# Side-chain edits in a minibinder for a bacterial methyltransferase

The target, a bacterial SAM-dependent methyltransferase or one domain of it: MRIDFHDACLRHFDDAERLFEVQRWANADHLFGISVECGLKCLMAAFGMKMEGDRPAEKADRVHTNRIWERYEAYRSGHGQGAHYALGADGNPFQNWDINQRYVHQGEFDHPYIAPHRAAAQEIRGLLKRAERDGFL

The starting binder, 69 residues long: MDLDEFTPNEREIFDAIANGYKESAEMAKWYSGGEHGVSAEEVEEQYRYLVRRNYQELQDPEAKAILRQ

The site was largely helical. The binder's first helix ran from target residues R18, L19 and V22, past N27 and H30, to E37, K41 and the loops around D54 and H64. Its second helix met target R24, R102 and Y103, and its third reached V22. All structures and binding effects here were computed, not measured in a laboratory.

1. The first design carried A16I/A63V. In helix 1, A16 touched target D15; in helix 3, A63 had no stable partner. For this binder, the pair was predicted to help binding greatly, and the design became the running best. I16 spread across target D15, R18 and L19, while binder V63 reached target R24. Both larger side chains probably buried more surface, though their contributions were not separated.

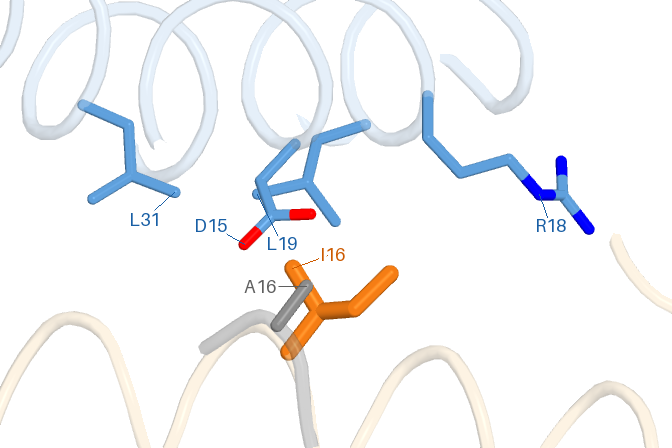
A16I, with the old side chain gray, the new one orange, and target D15, R18, L19 and L31 blue. Dashes in these pictures mark polar contacts in a single prediction; the text goes by what most predictions agree on, which may be fewer bonds.

2. Y31L/E57M replaced a tyrosine that hydrogen-bonded to target K41 and touched R62 and H64, and a glutamate salt-bridged to target R24. Introducing the pair sharply lowered predicted affinity. L31 retained only target H64, and M57 only Q106. Losing polar partners for two basic residues was the likely cost.

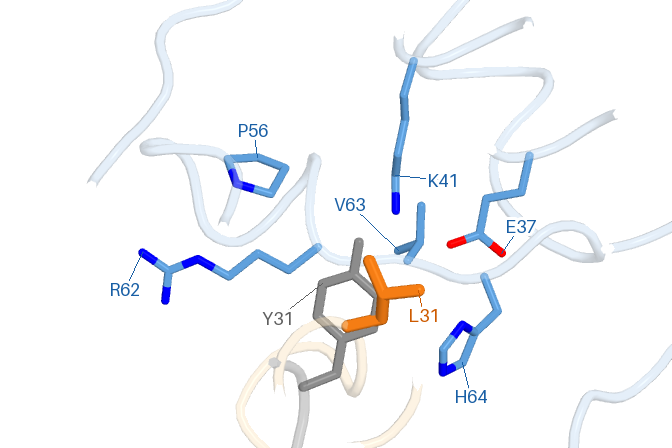
Y31L near target K41, R62 and H64.

3. G34T/H36D altered two loop residues with no lasting target contacts. If tested, this design should come out level with the running best, and it was not kept. T34 met target K59 and R62, while D36 bonded to target H64 and R67. Such exposed contacts may only have repaid the cost of displacing water.

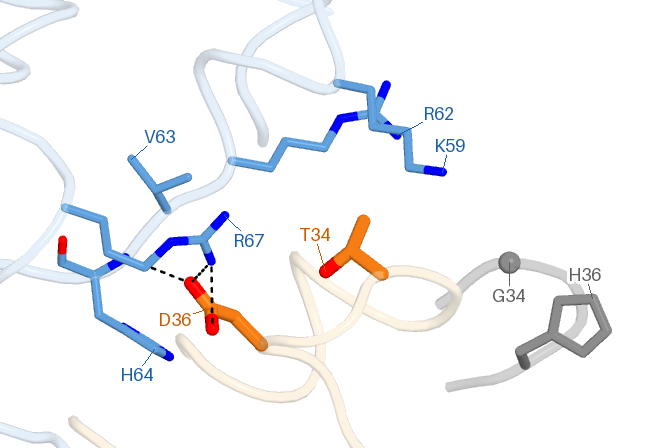
G34T/H36D near target K59, R62, H64 and R67, with the old binder overlaid on the new pose.

4. I17A/L50Y/V63A edited all three helices: I17 lay against target L19 and N27, L50 against R102 and Y103, and binder V63 against target R24. Together, the edits hindered modelled binding. Y50 hydrogen-bonded to target N27 but left Y103, and the alanines gave up target L19 and R24. Lost nonpolar contact plausibly outweighed the added hydrogen bonding.

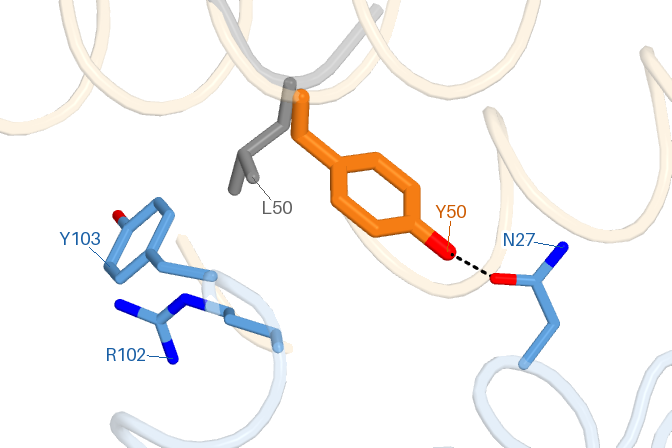
L50Y beside target N27, R102 and Y103.

5. Y21Q/L50I changed that leucine again, along with a tyrosine that hydrogen-bonded to target N27 and touched H30 and R102. Introducing both lowered predicted affinity. I50 kept the leucine's partners, whereas Q21 held only target R102, making the missing tyrosine the likelier cause.

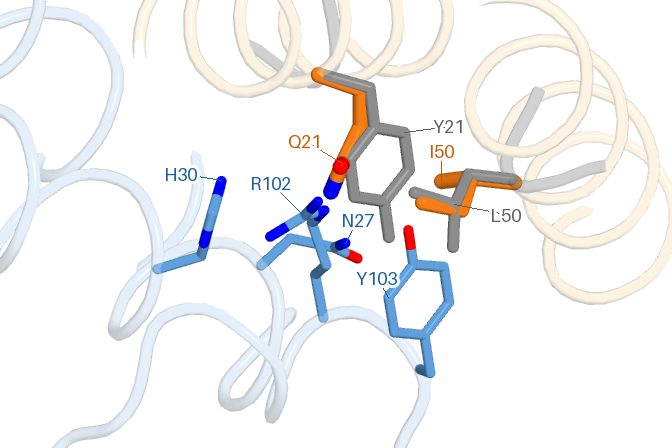
Y21Q/L50I with target N27, H30, R102 and Y103.

6. E5S/A25L/V38F changed two loop residues and A25 in helix 1, none in regular contact with the target. The design was expected to come out ahead of the running best, and replaced it. S5 stayed free, L25 and F38 grazed target R102 and Y103, and binder S24 gained target I34 and a hydrogen bond to R102. The added bulk may have helped indirectly, by settling helix 1.

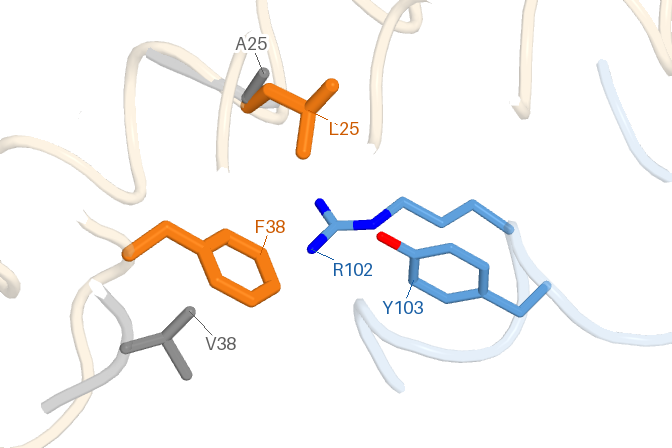
A25L/V38F near target R102 and Y103.

7. Next came I17A/G20A/Q46D. I17 touched target L19 and N27, G20 skimmed H30 and L31, and Q46 hydrogen-bonded to Y103. For this binder, the set severely hindered predicted binding. D46 kept its bond and A20 met target L31, but A17 again lost target L19, and binder S24 lost its bond to R102. A gap at position 17 and crowding at 20 could both have contributed.

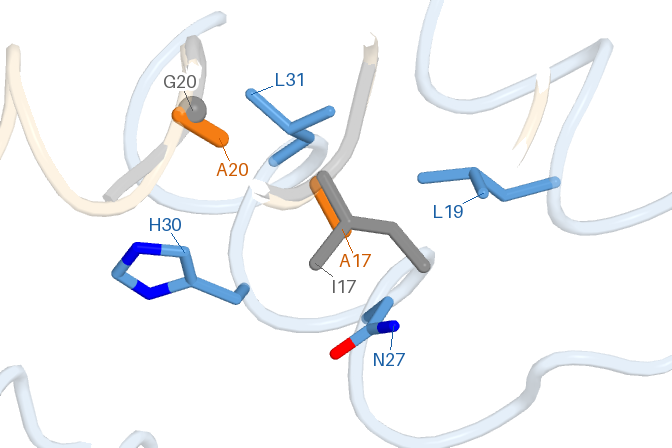
I17A/G20A against target L19, N27, H30 and L31.

8. S5E/G34T involved two loop positions that did not engage the target. Introducing them left computed affinity about the same, and the running best stood. Neither new residue found a partner, which probably explained the indifference.

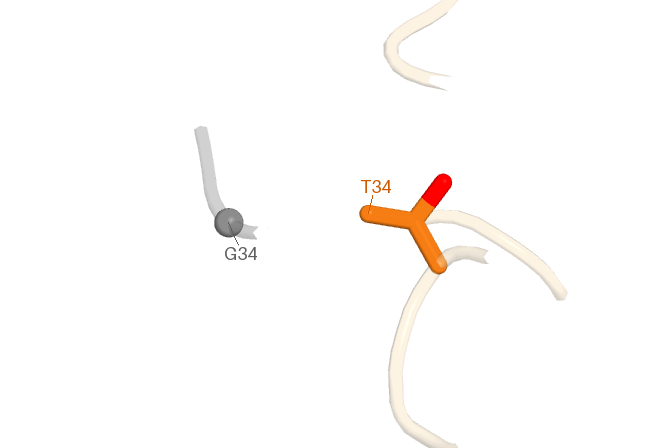
G34T, with the old binder overlaid on the new pose and no target residue close enough to draw.

9. G34T/H36D returned, now on design 6, where both loop residues still lacked partners. In a test, it should finish level with the running best, which was retained. D36 hydrogen-bonded to target H64, apparently for little gain, and T34 remained unengaged.

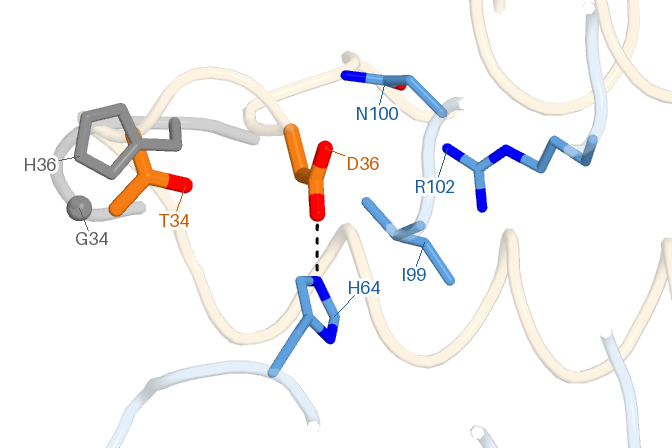
G34T/H36D near target H64, I99, N100 and R102, with the old binder overlaid on the new pose.

10. In I16Y/M27Y/L58H, the outgoing I16 covered target D15, R18 and L19, M27 lay on I34 and E37, and L58 brushed R24. The combination was predicted to hinder binding greatly. The binder could not be placed reliably, so its contacts were unknown. The rigid tyrosine rings may have been too bulky.

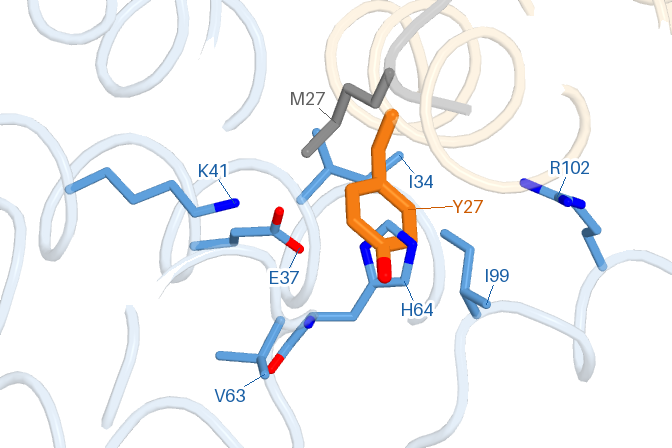
M27Y, overlaid on the earlier design's pose, near target I34, E37 and K41.

11. Y21F/G34D/L50Y removed the hydroxyl from Y21, a hydrogen-bond partner of target N27, and changed the free G34 and the leucine against target R102 and Y103. Introducing these edits reduced modelled affinity. F21 touched target R102 and Y103 but lost N27 and H30, Y50 bonded to N27, and D34 found nothing. Reaching that asparagine from position 50 seemed a poor substitute.

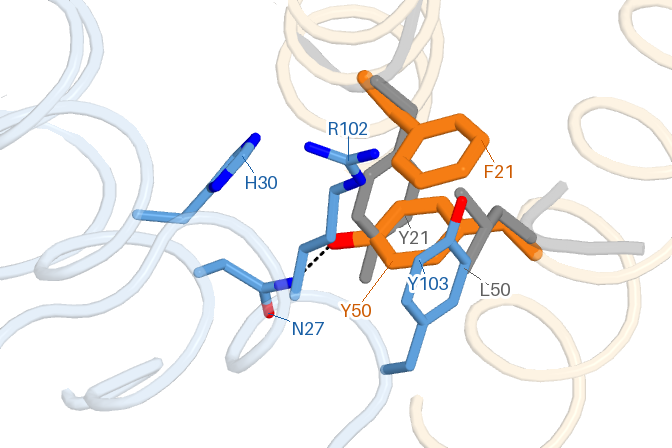
Y21F/L50Y beside target N27, H30, R102 and Y103.

12. L25Y/Y31Q/L50M replaced two leucines near target R102 and Y103, and Y31, then resting on target R62 and H64. If tested, it should fall behind the running best. Y25 hydrogen-bonded to target Y103, Q31 to K41, and M50 kept the leucine's contacts. However, binder Q46 lost Y103 and the ring at 31 was gone, so the new bonds perhaps cost more than they supplied.

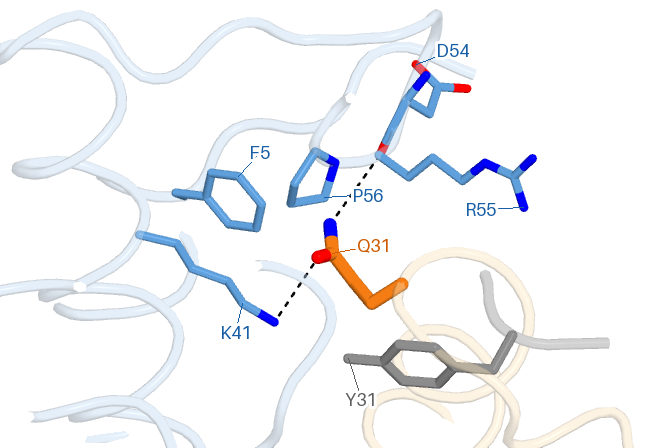
Y31Q near target F5, K41 and D54, with the old binder overlaid on the new pose.

13. G20P/E26K/L67Y changed a glycine close to target H30 and L31, an unengaged glutamate, and a leucine on target V22. For this binder, the edits strongly hindered computed binding. No dependable bound arrangement emerged. Proline disrupts a helix's backbone hydrogen bonding, making G20P a suspect, though it was never tried alone.

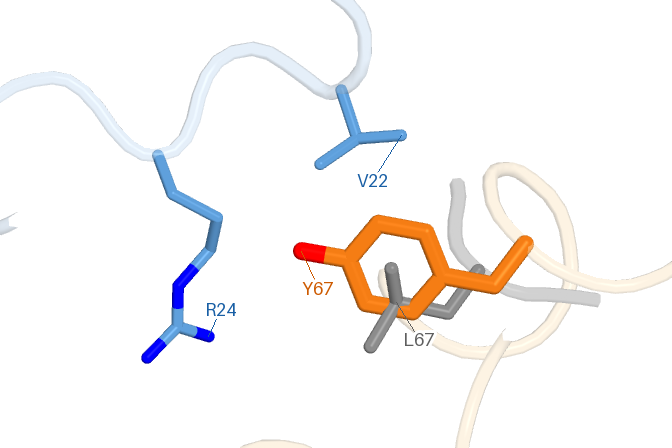
L67Y near target V22 and R24.

14. G34T/H36D/F38V combined the loop pair, at positions still without partners, with reversal of F38, which lightly touched target R102 and Y103. Introducing the trio raised predicted affinity, giving a new running best. T34 hydrogen-bonded to target H64, D36 and binder E35 formed salt bridges with target R55 and R102 respectively, and Y31 moved onto target I3 and D54. Only F38V distinguished this from design 9, so the smaller residue probably let the loop reposition. Design 3 had the same loop without S5 and L25, suggesting that the background mattered too.

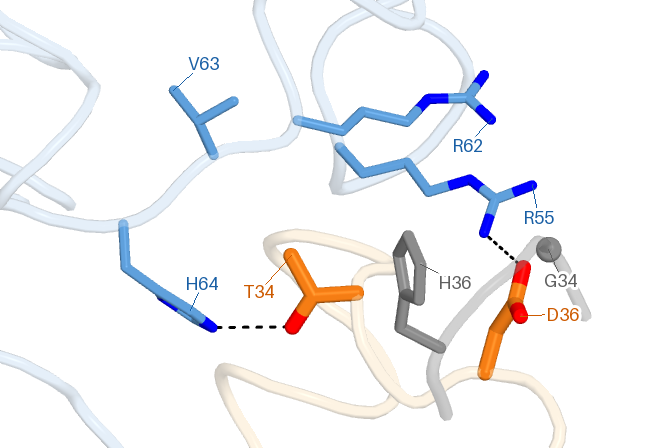
G34T/H36D near target R55, R62 and H64, with the old binder overlaid on the new pose.

15. I13L/G33V changed an isoleucine seated on target R18, L19 and V22, and a loop glycine just reaching target R55. The design was expected to trail the running best. L13 made only faint contact, V33 had no stable partner, and binder I16 lost target L19. Isoleucine's shape may have fitted better, although valine could also have strained the loop.

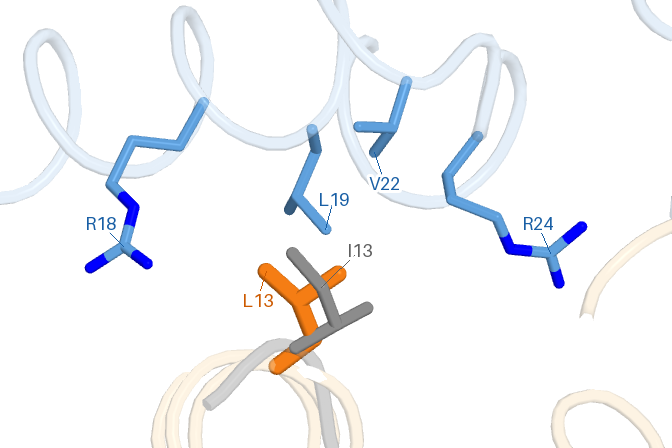
I13L beside target R18, L19 and V22.

16. E23A/M27E/L50Y followed. E23 bonded to target R11 and H12, M27 covered I34 and E37, and L50 touched R102 and Y103. These edits greatly hindered predicted binding. A23 lost the salt bridge and hydrogen bond, while E27 paired with target K41 but sat near the negative E37. Lost attraction and new repulsion likely outweighed the gains, including Y50's hydrogen bonding to target R102.

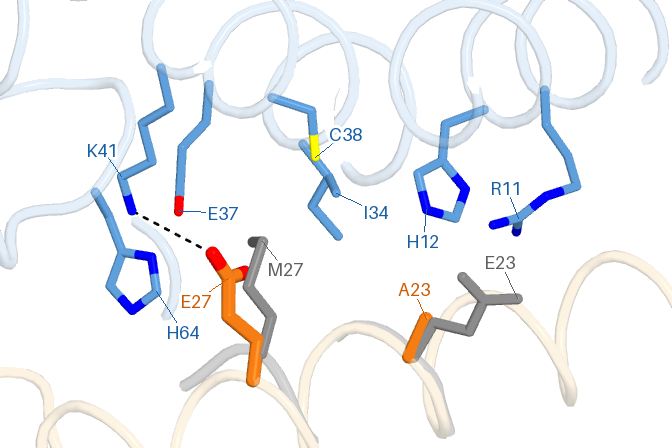
E23A/M27E with target R11, H12, E37 and K41.

17. Before A28G/S32E/R53K, A28 grazed target H64, S32 hydrogen-bonded to E37 and K41, and R53 bonded to the target backbone at R102 and Y103. Introducing the edits roughly preserved modelled affinity, and they were not carried forward. G28 still grazed target H64, E32 only brushed R55, and K53 bonded to the backbone of V104. Lysine plausibly filled arginine's role; the contacts did not explain why losing the serine's bonds was tolerated.

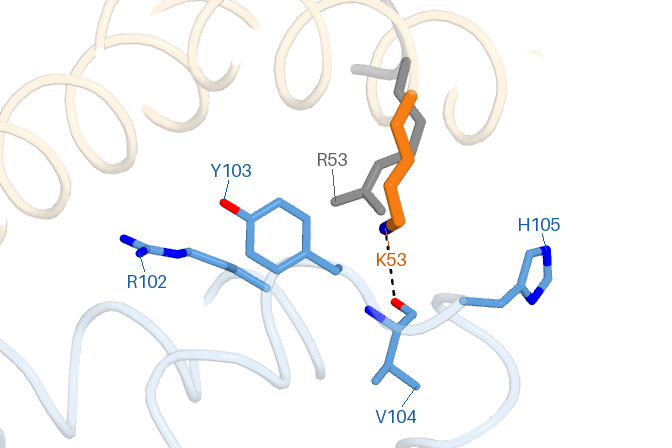
R53K near target R102, Y103 and V104.

18. I16M/S32E changed the isoleucine on target D15, R18 and L19, and the serine bonded to target E37 and K41. If tested, it should come out behind the running best. M16 kept the same partners, E32 had none, and binder I13 lost target V22. Because design 17 tolerated S32E, the more flexible methionine was the likelier cause, though neither edit was isolated.

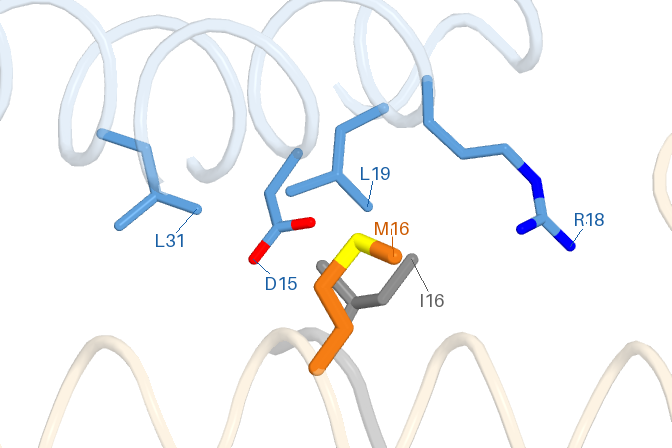
I16M against target D15, R18, L19 and L31.

The overall best was design 14, predicted to bind far better than the start, with a confidently modelled interface. It carried E5S/A16I/A25L/G34T/H36D/A63V.

Its sequence: MDLDSFTPNEREIFDIIANGYKESLEMAKWYSGTEDGVSAEEVEEQYRYLVRRNYQELQDPEVKAILRQ

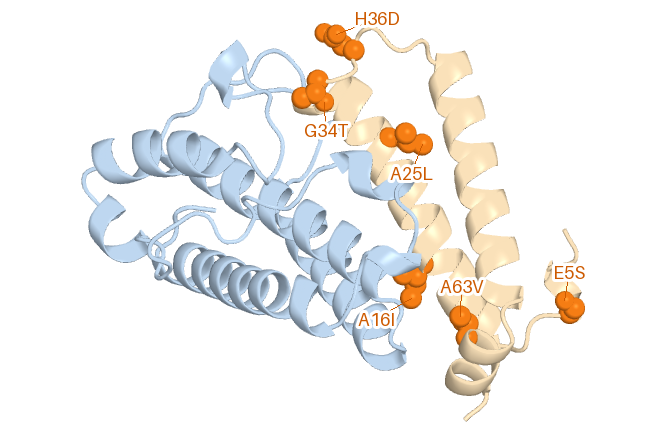
The final complex, with the target pale blue, the binder pale orange, and side chains that differ from the start as orange spheres.

The predictions favored branched nonpolar side chains over the target patch around L19, V22 and R24: isoleucines at binder positions 13, 16 and 17, with V63 and L67 alongside. Further along helix 1, they favored Y21 at target N27 and H30, an acidic E23 at R11, an uncharged M27 beside E37, and tyrosine at 31. In helix 2, the best design kept L50 against target R102 and Y103, and E57 paired with R24. A polar, acidic loop at 34 to 36 suited target H64, R55 and R102, but helped only with binder S5, L25 and V38 present.

Because edits came in groups, the warnings were less certain. The predictions disfavored designs that shrank binder position 17, enlarged G20, put tyrosine at 16, 27 or 50, replaced Y21 or Y31, or placed an acid at 27 next to target E37.